Engineer: How does a small protein grip a site that mixes exposed strand backbone, greasy methionine and isoleucine side chains, and flexible, charged arginines? The target is a bacterial ferrous iron transporter FeoA-like domain-containing protein, and the binder is a 67-residue minibinder.

Target sequence: MKKSNITAEKQLLLKKLSMANSGDEGRIVSVHGDNRFLSRITSMGLTIGSAINVIQNENKRPILVHARDTMIAINRKECEKILLEVMEK

Starting binder: GVSREEVRRIARDFLAGEYGELEAELPDGTFLDVNLLIEPDDIKLYFFDAKTDELVQVEIVPREELQ

Predicted starting complex, target first:
Amino acid sequence: MKKSNITAEKQLLLKKLSMANSGDEGRIVSVHGDNRFLSRITSMGLTIGSAINVIQNENKRPILVHARDTMIAINRKECEKILLEVMEK
Amino acid sequence: GVSREEVRRIARDFLAGEYGELEAELPDGTFLDVNLLIEPDDIKLYFFDAKTDELVQVEIVPREELQ
Repeated sequence: MKKSNITAEKQLLLKKLSMANSGDEGRIVSVHGDNRFLSRITSMGLTIGSAINVIQNENKRPILVHARDTMIAINRKECEKILLEVMEK
Repeated sequence: GVSREEVRRIARDFLAGEYGELEAELPDGTFLDVNLLIEPDDIKLYFFDAKTDELVQVEIVPREELQ
């Protein structure tokens, strides 16, 4: 097939922060929860559109992310409510 | 609230890699979730009511207190 319209575009993957891998680079696209949960996440500097790097995701430990100049440790249960848009490597 | 001694212990354990879930409990039995902001000069600890997500306490621990 010579009629390929597929260019070398970056593909974006949606995944929960709880399922992200070390080294993933992405940004927050949604936070699921009530206003208090949203306020909790925002108080740490994490808002929709925030760029984050996932530093460490190991079972039974908080997930470590880097946002701007801050490393943030977030328990896994909160990360299940945060949706990332991750750039395909 | 969470005592300063316990606040420092949580931060110290985190930096030492000796931690599981980040949790605390008030004397009245209220369970708290803890989120950490790890910055060059300090660690900020945010304590939230585990049921309501309401912010209960914020503590800042300079790194020099953890050495």

Analyst: The binder's second strand pairs with the target's backbone at Met71 and Ala73, with helix and loop residues on either side. Every structure and outcome here is a computed prediction about the interface, and none is measured.

Engineer: The first candidate has two loop swaps, L22Q and E54T. Binder Leu22 rests on target Pro62 and makes a backbone hydrogen bond to Asn75, while binder Glu54 grazes target Arg36. How does it fare?

Analyst: It ranks lower than the start, with no dependable binding position. Polar glutamine may suit the proline ring poorly, though either swap could be responsible.

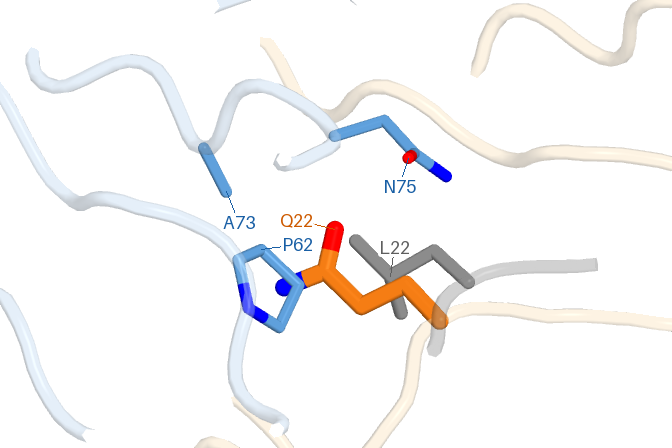
L22Q beside target Pro62, Ala73 and Asn75, with the old side chain gray, the new one orange and target residues blue. Here and below, any dashes link polar atoms that lie close in one sampled model; the text follows the consensus of the predictions, so the two can differ.

Engineer: What about D33H and E39D, in the second strand? Binder Asp33 forms salt bridges with target Arg40 and Lys77 but sits near the like-charged Glu78. Binder Glu39 brushes target Thr70.

Analyst: This ranks lower too, and its placement is uncertain. Histidine removes a negative charge, and losing the salt bridges may outweigh any relief near target Glu78.

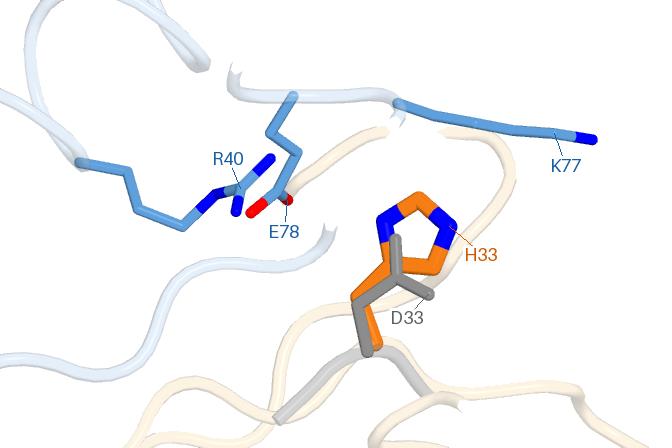
D33H with target Arg40, Lys77 and Glu78.

Engineer: Take L36S with E39K. Binder Leu36 pairs its backbone with target Ala73 and lays its side chain against it; binder Glu39 has that faint contact with target Thr70.

Analyst: The candidate ranks lower, without a reliable pose. Serine can still make backbone hydrogen bonds, but offers less nonpolar cover and favors strands less, which may matter.

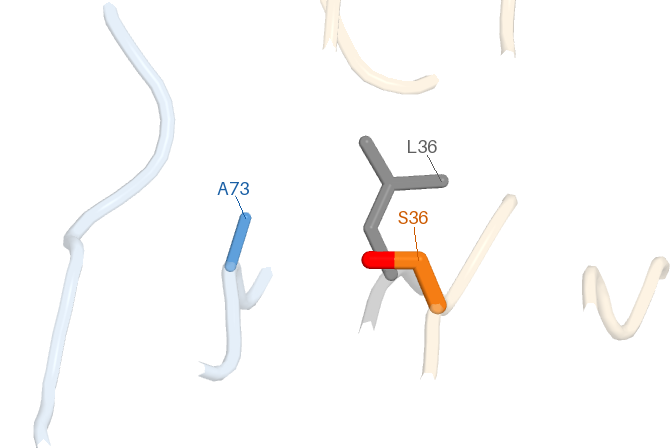
L36S with target Ala73.

Engineer: And G17N with L36Q? Binder Gly17, in a loop, hydrogen-bonds through its backbone to target Arg61, and binder Leu36 covers target Ala73.

Analyst: It ranks below the working design, and no arrangement is convincing. Glutamine puts a polar amide where leucine met a methyl group, a possible cost that is entangled with the loop swap.

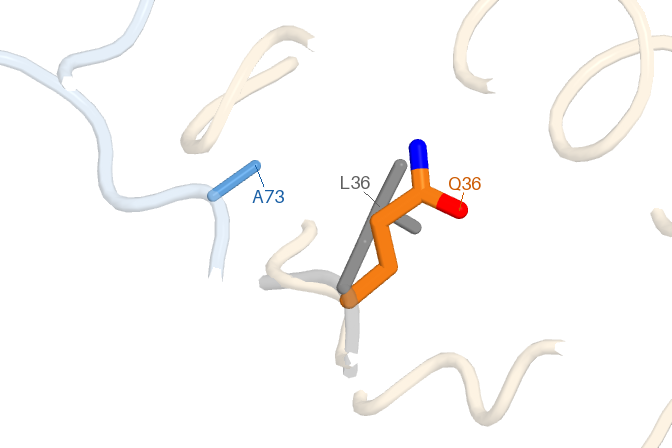
L36Q with target Ala73, the variant laid onto the earlier design's pose.

Engineer: G20M and L36W both add bulk. Binder loop residue Gly20 only skims target Lys60 and Pro62, and binder Leu36 is the partner of target Ala73.

Analyst: The pair ranks lower, with no trustworthy complex. Tryptophan might crowd the paired strands, or the loop might need glycine's flexibility.

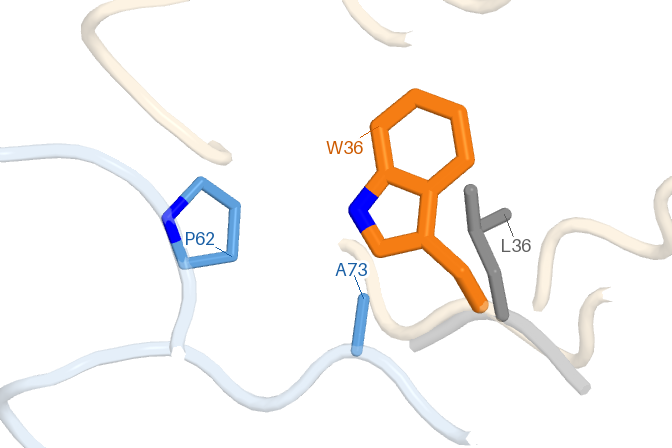
L36W with target Pro62 and Ala73.

Engineer: Further along the strand are L37K and I38M. Binder Leu37 lies against target Met44, Thr70 and Ile72. Binder Ile38 pairs backbones with target Met71 and contacts both it and Ile72.

Analyst: Together they rank lower, and the docking is unresolved. Methionine lacks isoleucine's strand-favoring branch, and lysine brings charge to a greasy patch; either might contribute.

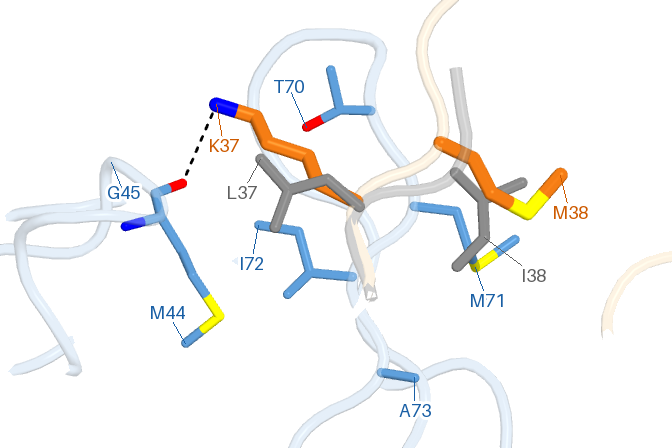
L37K and I38M with target Met44, Thr70, Met71 and Ile72.

Engineer: How about N35Q and F48L? Binder Asn35 hydrogen-bonds to target Arg40 and touches Met44. Binder Phe48, in the third strand, leans on the same arginine.

Analyst: That ranks lower, with no clear binding mode. A longer amide and a lost aromatic ring could each disturb the fit around target Arg40.

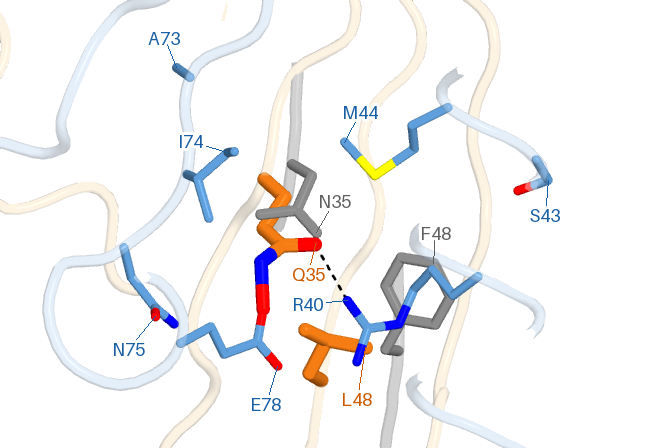
N35Q and F48L with target Arg40, Met44 and Glu78.

Engineer: E21T and L22T change neighbors in a loop. Binder Glu21 lightly touches target Lys60, Asn75 and Arg76, while binder Leu22 sits on target Pro62.

Analyst: The threonines rank lower and leave the pose in doubt. Less nonpolar contact with the proline may hurt, as may losing an acid near basic residues.

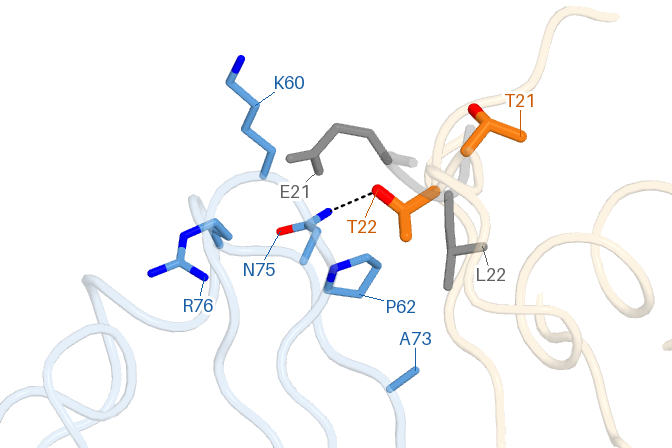
E21T and L22T with target Lys60, Pro62, Asn75 and Arg76.

Engineer: Suppose E21Q comes with N35H. That changes the binder's glutamate near target Lys60 and Arg76, and its asparagine bonded to target Arg40.

Analyst: Again the ranking is lower and the placement unreliable. A histidine ring may not reproduce the small amide's hydrogen-bond geometry, though the lost charge could also count.

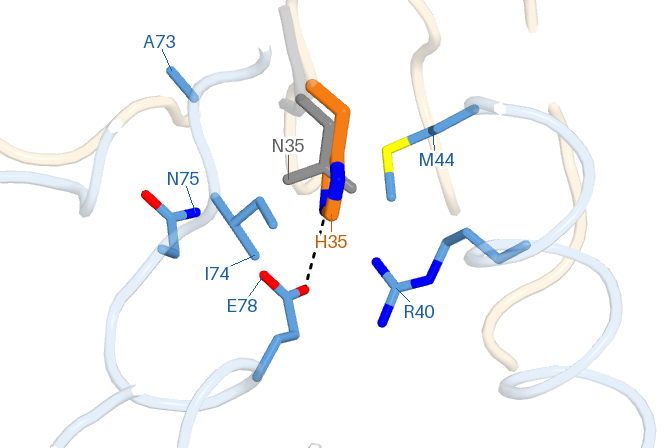
N35H with target Arg40, Met44 and Glu78.

Engineer: What do Y19W and L36M do? Binder loop residue Tyr19 lies on target Arg61 and Pro62, and binder Leu36 on target Ala73.

Analyst: They rank lower, with no well-defined complex. Both swaps keep hydrophobic character, so shape may matter, but there are no dependable contacts to explain it.

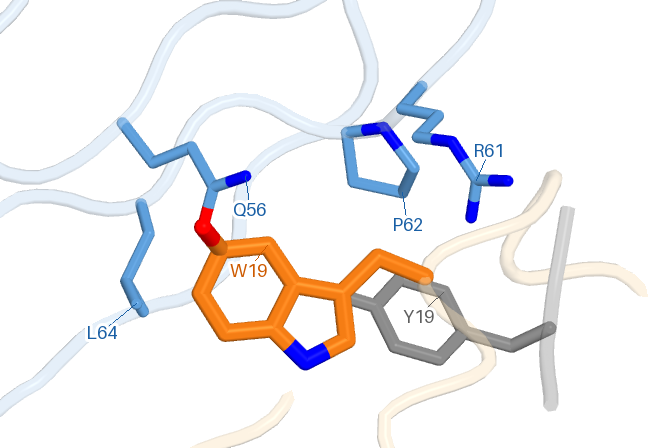
Y19W with target Arg61, Pro62 and Leu64.

Engineer: Consider I38R and D53Y. Binder Ile38 pairs with target Met71. Binder Asp53, in a loop, nestles against target Arg36, Phe37 and Arg40, forming a salt bridge with Arg40 despite the nearby Asp34.

Analyst: This candidate ranks lower, and where it docks is unclear. It gives up both a branched hydrophobic strand residue and a charge pair, each a plausible cost.

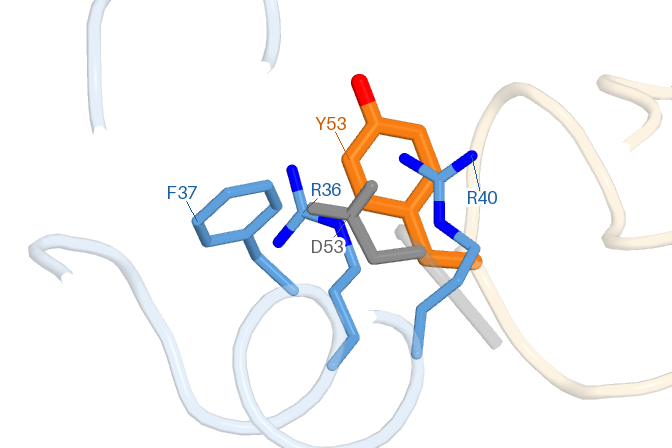
D53Y with target Arg36, Phe37 and Arg40.

Engineer: And G17K with L37A? Binder Gly17 has its backbone bond to target Arg61, and binder Leu37 spans target Met44, Thr70 and Ile72.

Analyst: The ranking is about unchanged. Binder Lys17 only grazes target Arg61, binder Ala37 skims target Thr70 and Met71, and binder Ile38 loses target Ile72. Binder Tyr46 now meets target Met44, perhaps compensating for the leucine.

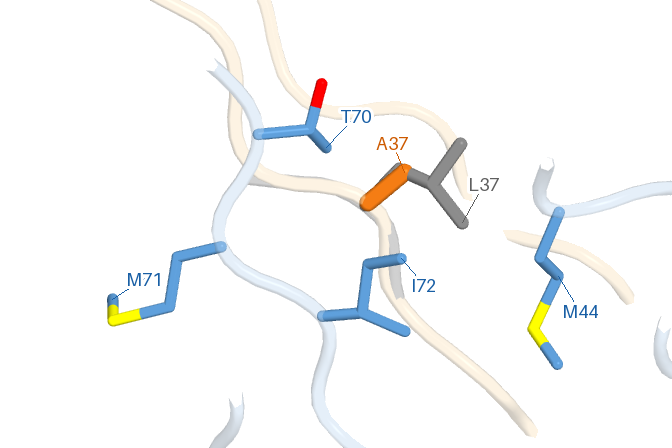
L37A with target Met44, Thr70, Met71 and Ile72.

Engineer: G17W and L37Q replace that same glycine by target Arg61 and that same leucine on the greasy patch. What happens?

Analyst: They rank roughly level with the working design, although the pose is too uncertain to read contacts from. Neither original residue seems essential at this stage.

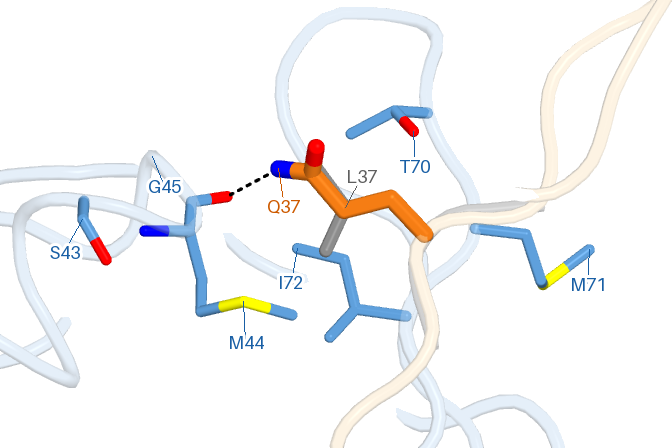
L37Q with target Met44, Thr70, Met71 and Ile72.

Engineer: L37I and D53E keep the chemical classes of the binder's leucine on target Met44 and its aspartate bridged to target Arg40.

Analyst: The result ranks lower, with no settled pose. Since binder position 37 accepts quite different residues, suspicion falls on glutamate's extra length, though that swap is not isolated.

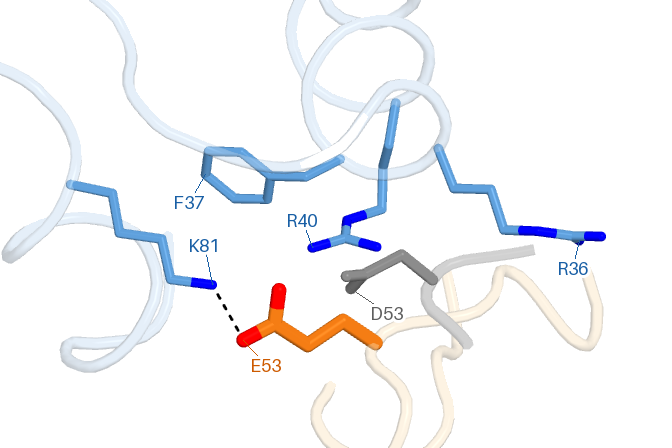
D53E with target Arg36, Phe37, Arg40 and Lys81.

Engineer: What of L37D and E39W? Binder Leu37 covers target Met44, Thr70 and Ile72, while binder Glu39 hardly reaches that threonine.

Analyst: The candidate holds about the same rank. Binder Asp37 hydrogen-bonds to target Thr70, binder Trp39 rests against it, and binder Tyr46 picks up target Met44. These contacts may offset the lost leucine. The working design is still the starting one.

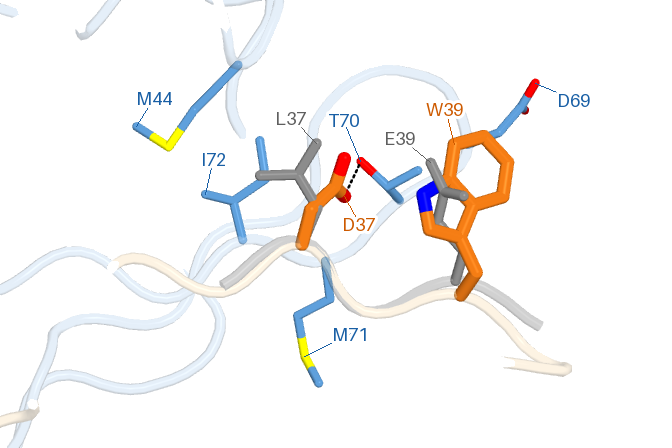
L37D and E39W with target Met44, Thr70, Met71 and Ile72.

Engineer: Now L22P with E39K. Binder Leu22 has its contact with target Pro62 and backbone bond to Asn75, and binder Glu39 sits at the fringe of target Thr70.

Analyst: This ranks far higher and becomes the working design. Binder Pro22 keeps target Pro62 but loses the hydrogen bond, and binder Lys39 settles on target Thr70. Binder Glu21 gains target Pro62 and Asn75, and binder Phe14 shifts from target Leu64 to Pro62. Binder Tyr19 leaves that proline, and binder Asp33 stops lying against target Arg40.

Proline may stiffen the loop in a suitable shape while keeping a nonpolar face. E39K also appears in a lower-ranking candidate, with L36S, so neither swap can take sole credit.

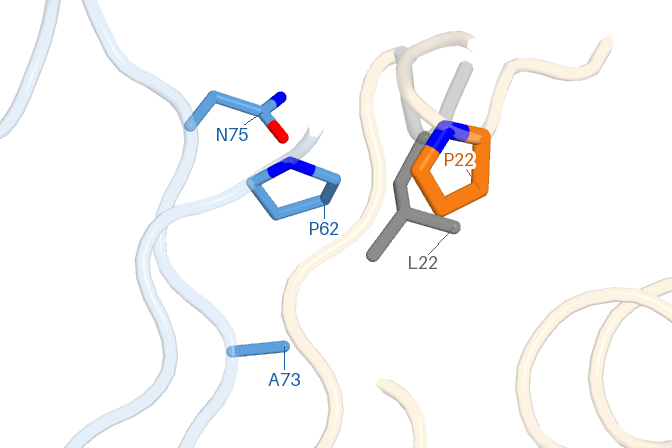
L22P with target Pro62, Ala73 and Asn75.

Engineer: On that design, what about F14Y and Y46R? Binder Phe14, in the first helix, touches target Pro62 and Ala73. Binder Tyr46, in the third strand, now lies on target Arg40 and Met44 and hydrogen-bonds to the backbone of Ser43.

Analyst: It ranks higher, so both swaps carry forward. Binder Tyr14 keeps the ring's contacts and adds target Arg61, including a hydrogen bond involving backbone. Binder Arg46 bonds to target Ser43 but gives up the tyrosine's packing. Binder Glu21 reaches target Arg76, and binder Asp33 gains a salt bridge to target Arg40 while nearing Glu78.

Some contacts go: binder Leu36's side chain leaves target Ala73, binder Phe48 leaves target Glu78, and binder Thr52 loses a backbone bond to target Arg36. The new polar contacts may outweigh these losses, though the swaps cannot be separated.

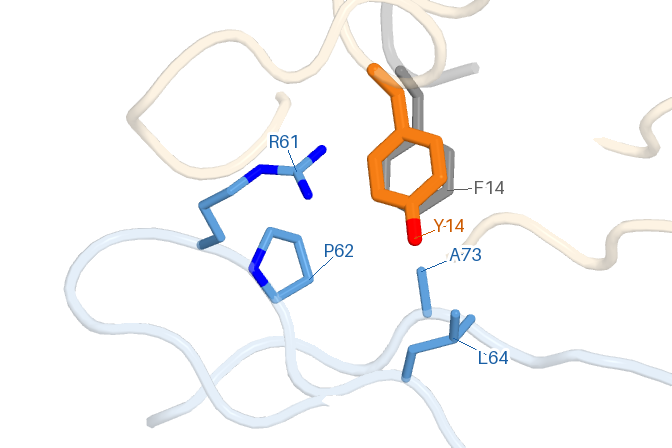
F14Y with target Arg61, Pro62, Leu64 and Ala73.

Engineer: And N35H with L36G? Binder Asn35 now hydrogen-bonds to target Arg40 and Glu78 and touches Met44, while binder Leu36 keeps its backbone pairing with target Ala73.

Analyst: They rank far lower, with no credible pose, and the working design stays. Glycine may loosen the strand, while histidine may disrupt the amide's bridge between opposite charges.

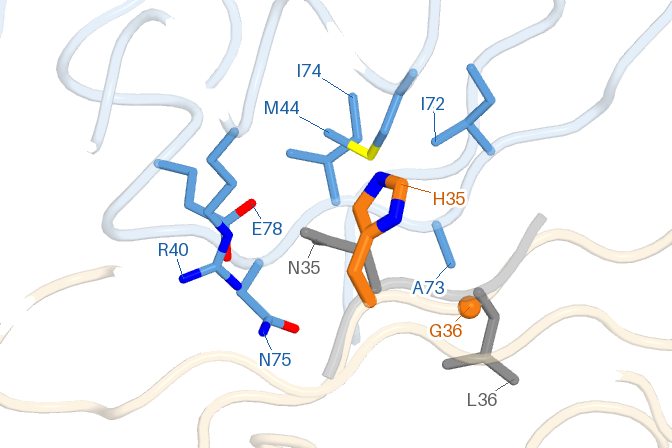
N35H and L36G with target Arg40, Met44, Ala73 and Glu78, the variant laid onto the earlier design's pose.

Engineer: Which design is best overall?

Analyst: The one carrying F14Y, L22P, E39K and Y46R. It ranks far higher than the start and has a confidently predicted interface, though whether it really binds is unknown.

Final binder: GVSREEVRRIARDYLAGEYGEPEAELPDGTFLDVNLLIKPDDIKLRFFDAKTDELVQVEIVPREELQ

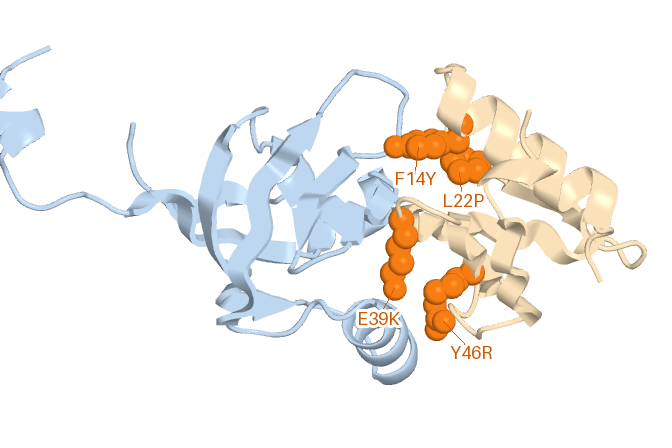
The whole final complex, with the target pale blue, the binder pale orange and side chains that differ from the start as orange spheres.

Engineer: So what does this target want from a binder?

Analyst: The predictions favor a strand paired with target Met71 and Ala73, using the binder's hydrophobic Leu36 and branched Ile38. Binder position 37 is more forgiving. Around target Arg40, they favor the binder's short acids Asp33 and Asp53, the small amide of Asn35 and the ring of Phe48. Around target Pro62, they favor the binder's aromatic Tyr14, rigid Pro22 and acidic Glu21. The binder's long Lys39 and Arg46 reach target Thr70 and Ser43.

Because the swaps come in pairs, each preference is an inference. The predictions argue against small polar residues or glycine at binder position 36, polar side chains at 22, and changes in size or charge at 33, 35 and 53.